# A nanobody against a YpoC-like protein

The target is a YpoC-like domain-containing protein from Bacillaceae.

Target sequence: MSRFHTDLFQAWKKKSPEIGLLFREKKYQQAVSPMQSNLKQFKQALALLNGTDESVLDVNTLKHKPINVVERMLYIEENLSQYHAFIQLQALYEELEKLYAKVAILEAYQE

Starting nanobody, numbered sequentially along the chain: QVQLQESGGGLVQPGGSLRLSCAASGTGFSGGLAGWYRQAPGKERELVASIDIDDRTYYAESVEGRFTISRDNVKNTLYLQMNSLKPEDTAMYYCRDYASRSWGQGTQVTVSS

Computed backbone of the complex, before any changes:
Amino acid sequence: MSRFHTDLFQAWKKKSPEIGLLFREKKYQQAVSPMQSNLKQFKQALALLNGTDESVLDVNTLKHKPINVVERMLYIEENLSQYHAFIQLQALYEELEKLYAKVAILEAYQE
Amino acid sequence: QVQLQESGGGLVQPGGSLRLSCAASGTGFSGGLAGWYRQAPGKERELVASIDIDDRTYYAESVEGRFTISRDNVKNTLYLQMNSLKPEDTAMYYCRDYASRSWGQGTQVTVSS
């Protein structure tokens, strides 16, 4: 199966409303674990798009990545219990999914 | 190497105001993501405010409406205007440059009558 047919975005779309509810109800510490898990999943999806593995991921060498992704991931990692980190994580997932679609098209027209 | 230096802390009465400054050397800030953290004795360091590359600002709930983060990219300086200060705002305040992963040395803010 093509690397562009990953379940990671559907997993995110199922989980993100649950995280949003935790923040709306001010259950900030309960959000830490799912925020951490979904940031790790984002890194896995970023690595997969670029044909590499999350365990050896060097973001500076990646061909396809959201703008300023390194500092944005660090912000989220440092602030897992903050609503604004959740908003940033949502933005990163949306941008990465669009990159998946773009790269899939580009590679379909290459050898 | 980026070096960050905070200033503007001090002793102030409840209800008072202080303005913190953080001067960056080298390529620090450069319009990137930056923030202010604080650490009270016996507590973990917590995010107080941040400003992103589009100059959108974010604040911890405990300081919303009282604190304002801003920066001057010409002077390469990050600011935190702190109004209506409360005893619970007493902490060491640190600035953070996310791109370089740098922290400042901190400036003490003490709110006491």

All structures and outcomes here are computed predictions, untested by experiment.

## CDR2 and CDR3 against the target's helices

The variant Y58F + Y98I + R101W is predicted to diminish binding. In the parent sequence, Y58 of CDR2 rests against the target's H84. In CDR3, Y98 lies across the target's E71, L74 and Y75, and R101 also leans on L74. The new side chains are all hydrophobic, yet the model cannot place the variant reliably, so greasiness alone seems insufficient here.

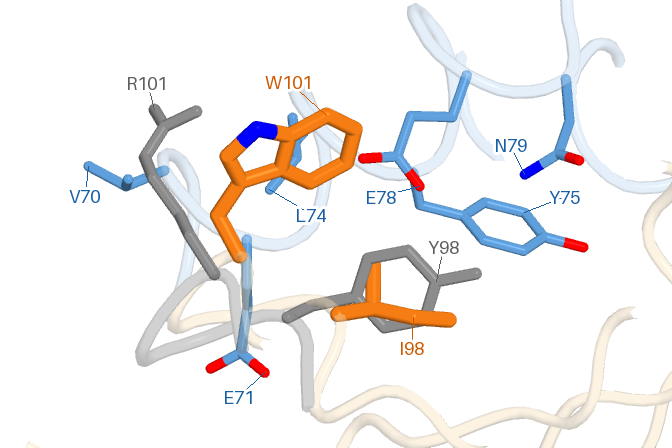
Y98I and R101W, overlaid on the parent's pose near the target's E71, L74 and Y75, with old side chains gray, new ones orange and target residues blue. These views use one predicted model apiece and draw its polar contacts as dashes; the description keeps to bonds found in a majority of the models.

With S50G + Y59F + Y98L, the nanobody is less likely to bind, by the model, and has no convincing pose. Glycine lacks the hydroxyl with which S50 of CDR2 hydrogen-bonds to the target's Y75, and leucine replaces the broad ring at 98. Either could matter more than Y59, which only grazes the target's H84.

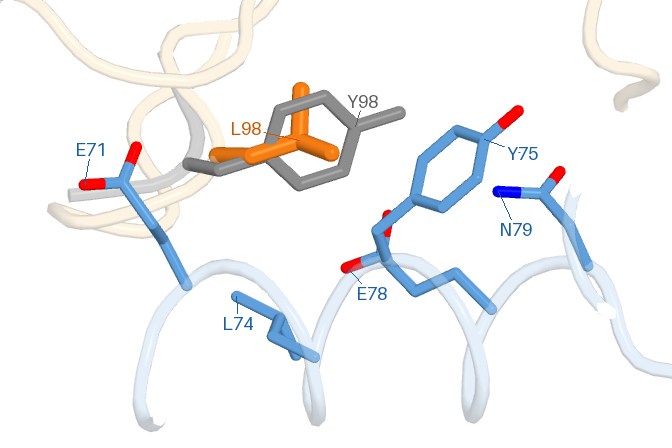
Y98L, overlaid on the parent's pose beside the target's E71, L74 and Y75.

Y58N + Y59S + R96T also lowers predicted binding. Small polar residues replace the CDR2 tyrosines near the target's H84, and neutral threonine cannot reproduce the salt bridge from R96 of CDR3 to the target's E78. The pose becomes uncertain, and these losses cannot be separated.

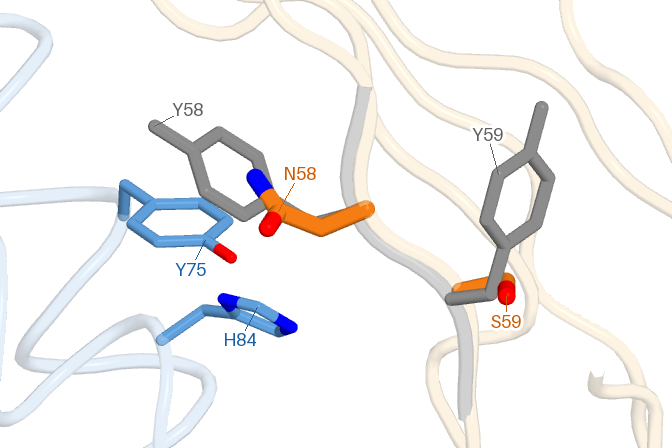
Y58N and Y59S, overlaid on the parent's pose with the target's Y75 and H84.

The CDR3 pair A99F + R101F is expected to weaken binding. Originally A99 just brushes the target's E71, while R101 lies against its L74. No dependable pose emerges with the phenylalanines, perhaps because rigid, uncharged rings are poor neighbours for a glutamate.

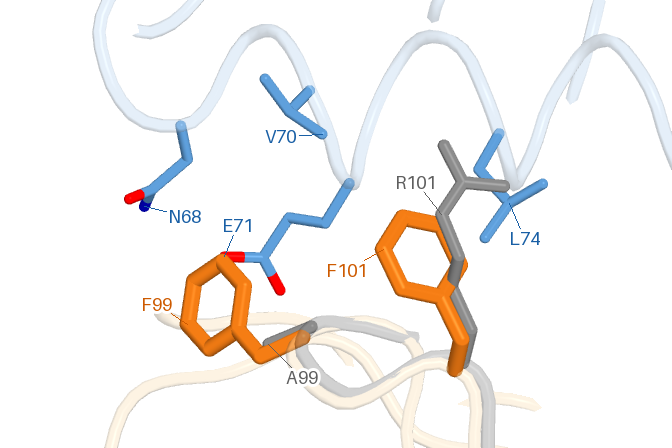
A99F and R101F, overlaid on the parent's pose near the target's E71 and L74.

S50G + Y58E + Y98L makes binding less likely, by the model. It again removes the serine's bond to the target's Y75 and the ring at 98, and now swaps the ring beside the target's H84 for a carboxylate. The pose is unresolved, as it was when S50G and Y98L accompanied Y59F, so the outcome says little about glutamate itself.

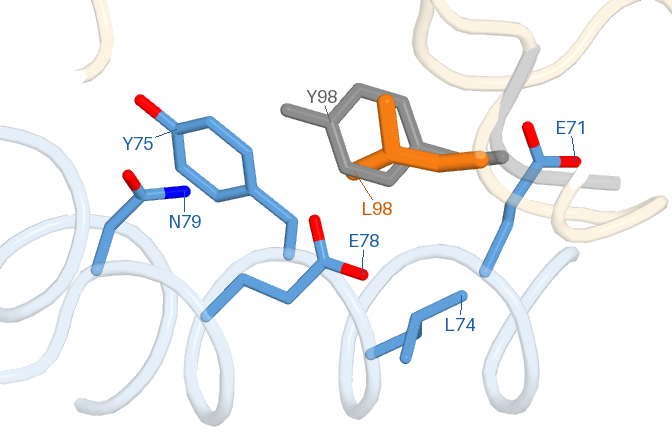
Y98L, overlaid on the parent's pose among the target's E71, L74, Y75 and E78.

Y58K + Y98V is predicted to diminish binding too. Flexible lysine replaces the ring against the target's H84, and valine is probably too short to span the target's E71, L74 and Y75. With no trustworthy pose, that explanation remains an inference.

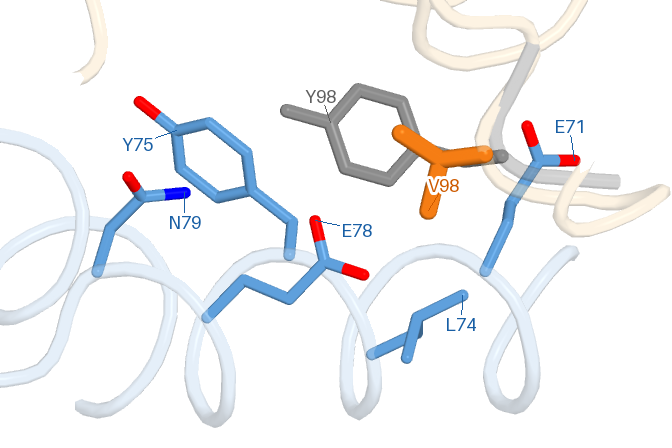
Y98V, overlaid on the parent's pose next to the target's E71, L74 and Y75.

For Y58V + Y59R + Y98R, modelled binding falls and the placement is uncertain. Arginine at 98 might seem a match for the target's acidic E71, but the tyrosine it replaces also covers L74 and Y75 there. The rings near the target's H84 go at the same time.

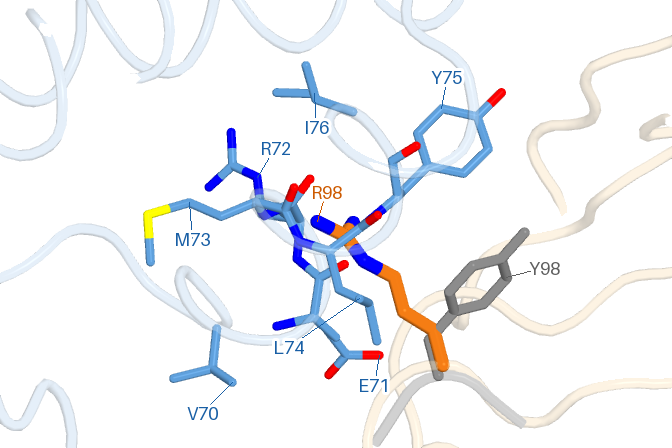
Y98R, overlaid on the parent's pose along the target's V70 to I76.

R96Y + Y98S leaves the nanobody less likely to bind, by the model. CDR3 still has a tyrosine, but it gives up both the charge paired with the target's E78 and the ring over the target's L74 and Y75. No firm pose results, suggesting that a ring at 96 does not compensate.

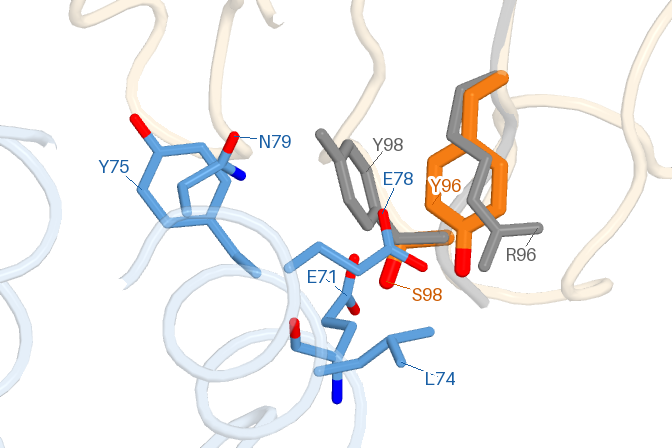
R96Y and Y98S, overlaid on the parent's pose near the target's L74, Y75 and E78.

Predicted binding also drops with Y58H + Y98T + R101V, which the model cannot dock with confidence. Histidine keeps a smaller ring at the position facing the target's H84. Threonine and valine shorten the side chains that reached the target's L74, plausibly leaving it uncovered.

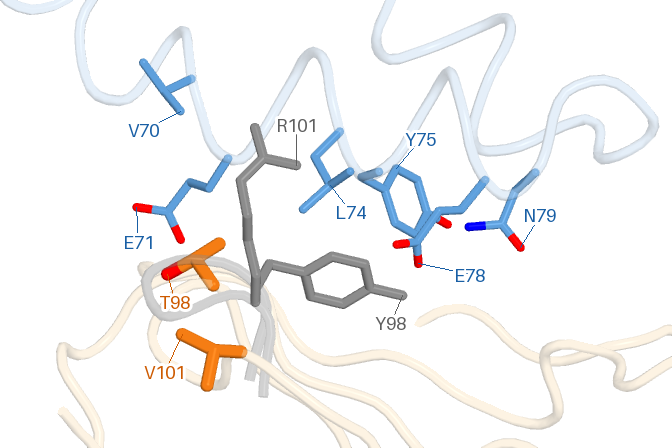
Y98T and R101V, overlaid on the parent's pose around the target's L74.

## The loops around the target's N68, E71 and Q88

In CDR1, G31L + L33V is predicted to diminish binding. G31 makes no consistent contact in the parent sequence, whereas L33 sits against the target's E71 and Y75 and bonds to E71 through its backbone. The variant has no reliable pose, and the contacts do not show which edit is responsible.

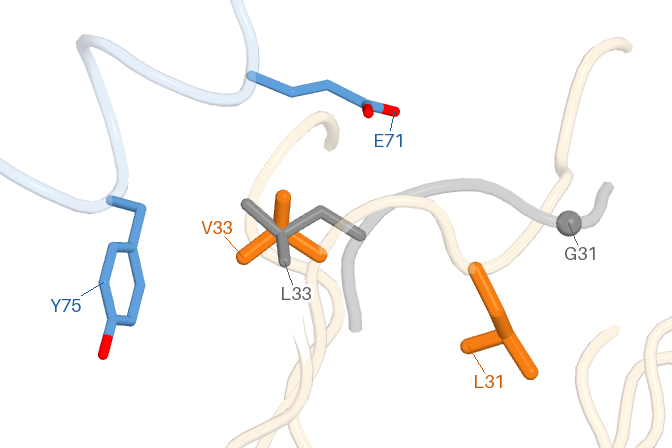
G31L and L33V with the target's E71 and Y75.

D52I + A99R is predicted to boost binding greatly. Where A99 only brushed the target's E71, arginine lies against it and forms a salt bridge. In CDR2, an aspartate with no steady partner becomes an isoleucine lightly touching the target's Y75 and Q88, and the framework's L47 gains contact with the target's H84. The charge pairing is an appealing explanation, though removing an acid near an acidic surface may also help. This variant becomes the parent sequence.

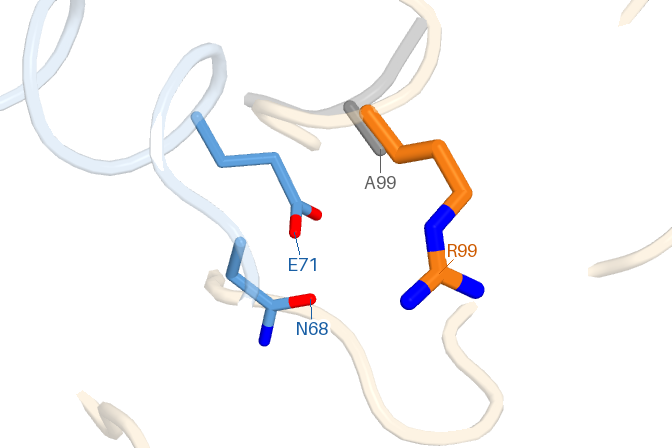
A99R beside the target's N68 and E71.

L33V + I53N + R56E is more likely to bind, by the model, and is carried forward. V33 keeps the leucine's packing against the target's E71, R72 and Y75, though the backbone bond is lost. In CDR2, N53 trades isoleucine's packing on the target's N68 and R72 for a hydrogen bond to N68, and E56 bonds to the target's Q88, where arginine had no stable contact.

These polar matches may outweigh the losses, which include L47's contacts with the target's N79 and H84. Valine at 33 is evidently tolerated in this setting, so the earlier result with G31L cannot be read as a general rule against it.

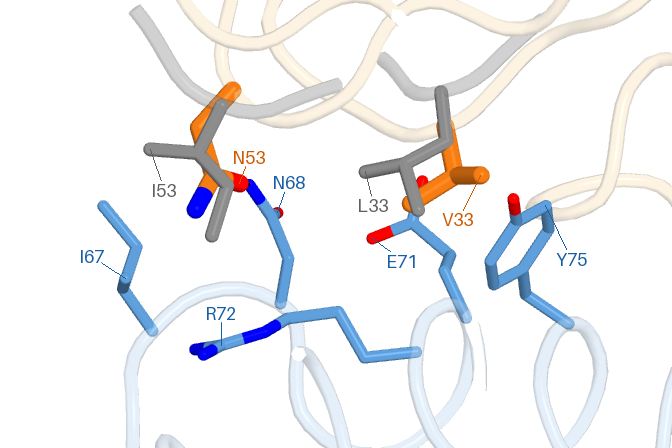
L33V and I53N facing the target's N68, E71, R72 and Y75.

G31F + G32S boosts predicted binding further and becomes the parent sequence. The local contacts do not explain why: F31 loses the backbone bond that G31 now made to the target's N68, and S32, like the glycine, only skims the target's N68 and E71. Elsewhere, Y58 gains a hydrogen bond to the target's Q88, while V33 loses the target's R72 and the framework's Y37 loses its bond to the target's E78. Replacing flexible glycines may steady CDR1.

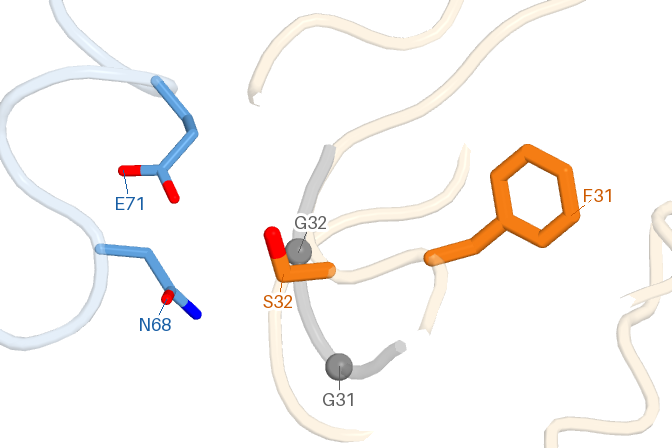
G31F and G32S near the target's N68 and E71.

## The central contacts and the edge near the target's H84

V33Y + Y59N + R96N is predicted to diminish binding sharply, leaving no credible pose. Tyrosine may crowd the spot against the target's E71 and Y75 that valine and leucine both fit. Asparagine at 96 gives up the salt bridge to the target's E78, probably a greater loss than Y59's glancing contact with the target's H84.

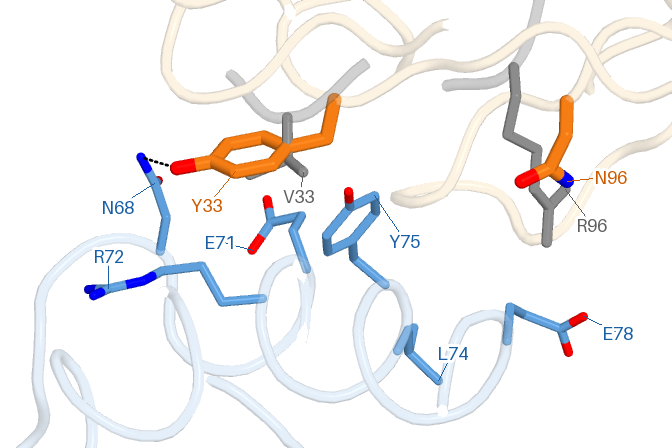
V33Y and R96N near the target's E71, Y75 and E78.

With I52T + Y98R, binding is far less likely, by the model. In the current parent, I52 nestles against the target's R72, Y75 and Q88, and Y98 adds a hydrogen bond to the target's N79 to its usual packing. Both edits put more polar groups next to the target's Y75, which may be why no pose holds.

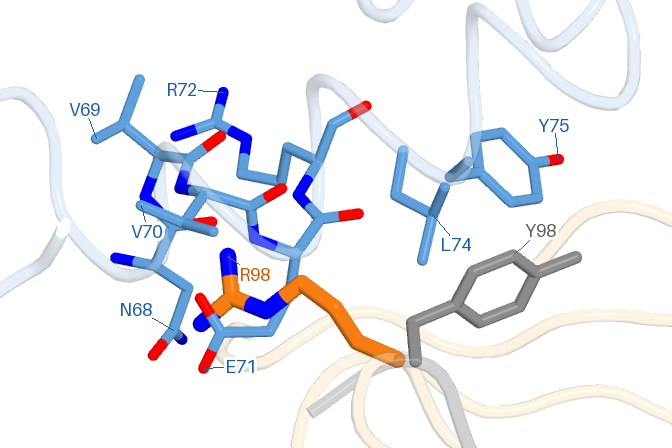
Y98R, overlaid on the parent's pose near the target's E71, L74 and Y75.

Y58F + R96H is expected to reduce binding. F58 still meets the target's H84 but loses tyrosine's contact with I87 and, lacking a hydroxyl, its bond to Q88. H96 reaches the target's E78 with a hydrogen bond in place of the salt bridge, and Y98's packing shifts from the target's E71 to E78. The pose survives, but both the hydroxyl and the full charge may have been useful.

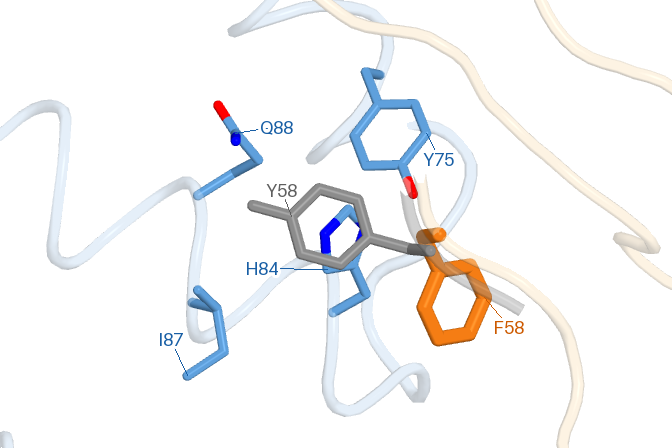
Y58F beside the target's H84, I87 and Q88.

D54G + Y59T leaves predicted binding about the same, so the parent sequence stays. Neither new CDR2 residue contacts the target steadily, and only Y59's faint touch on the target's H84 is directly lost. V33 shifts from the target's Y75 to N68, and Y58's hydrogen bond moves from the target's Q88 to Q82. Positions 54 and 59 appear peripheral.

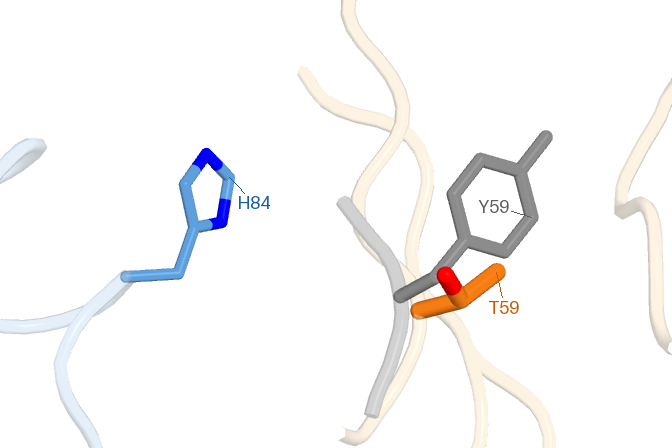
Y59T near the target's H84.

## What the target wants from a binder

The best design carries G31F + G32S + L33V + D52I + I53N + R56E + A99R. It has a confidently modelled interface and is far more likely to bind than the start, by the model.

Final sequence: QVQLQESGGGLVQPGGSLRLSCAASGTGFSFSVAGWYRQAPGKERELVASIINDDETYYAESVEGRFTISRDNVKNTLYLQMNSLKPEDTAMYYCRDYRSRSWGQGTQVTVSS

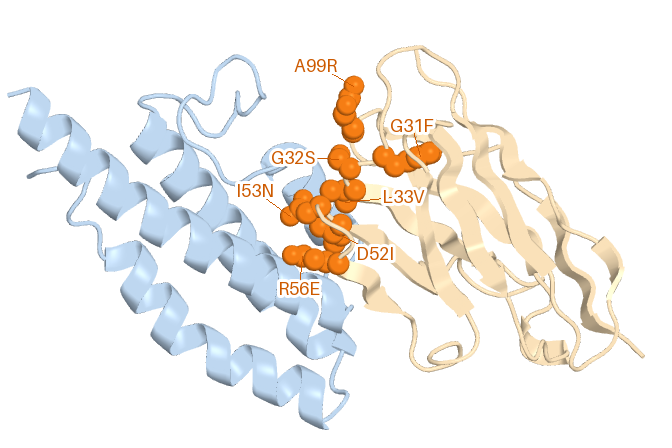
The final complex, with the target pale blue, the binder pale orange and side chains that differ from the start as orange spheres.

The predictions favor covering the target's helical patch of E71, L74 and Y75 with tyrosine at binder position 98, aliphatic side chains at 33, 47 and 52, and the long arginine at 101. Small S50 supplies a hydrogen bond to the target's Y75. They also favor arginine at 96, paired with the target's E78, and at 99, against its E71, although the final model shows only packing for R99.

Around this core, the preference is for hydrogen-bonding side chains: N53 for the target's N68, Y37 and Y98 for its N79, and E56 and Y58 for its Q88. The ring of Y58 also covers the target's H84 and I87.

The predictions argue against replacing Y98 or R96, since every variant that does so fares worse, and more tentatively against losing Y58 or S50, a bulky ring at 33 or a polar residue at 52. Every variant combines edits, so these preferences are inferred from patterns, with no single edit tested alone.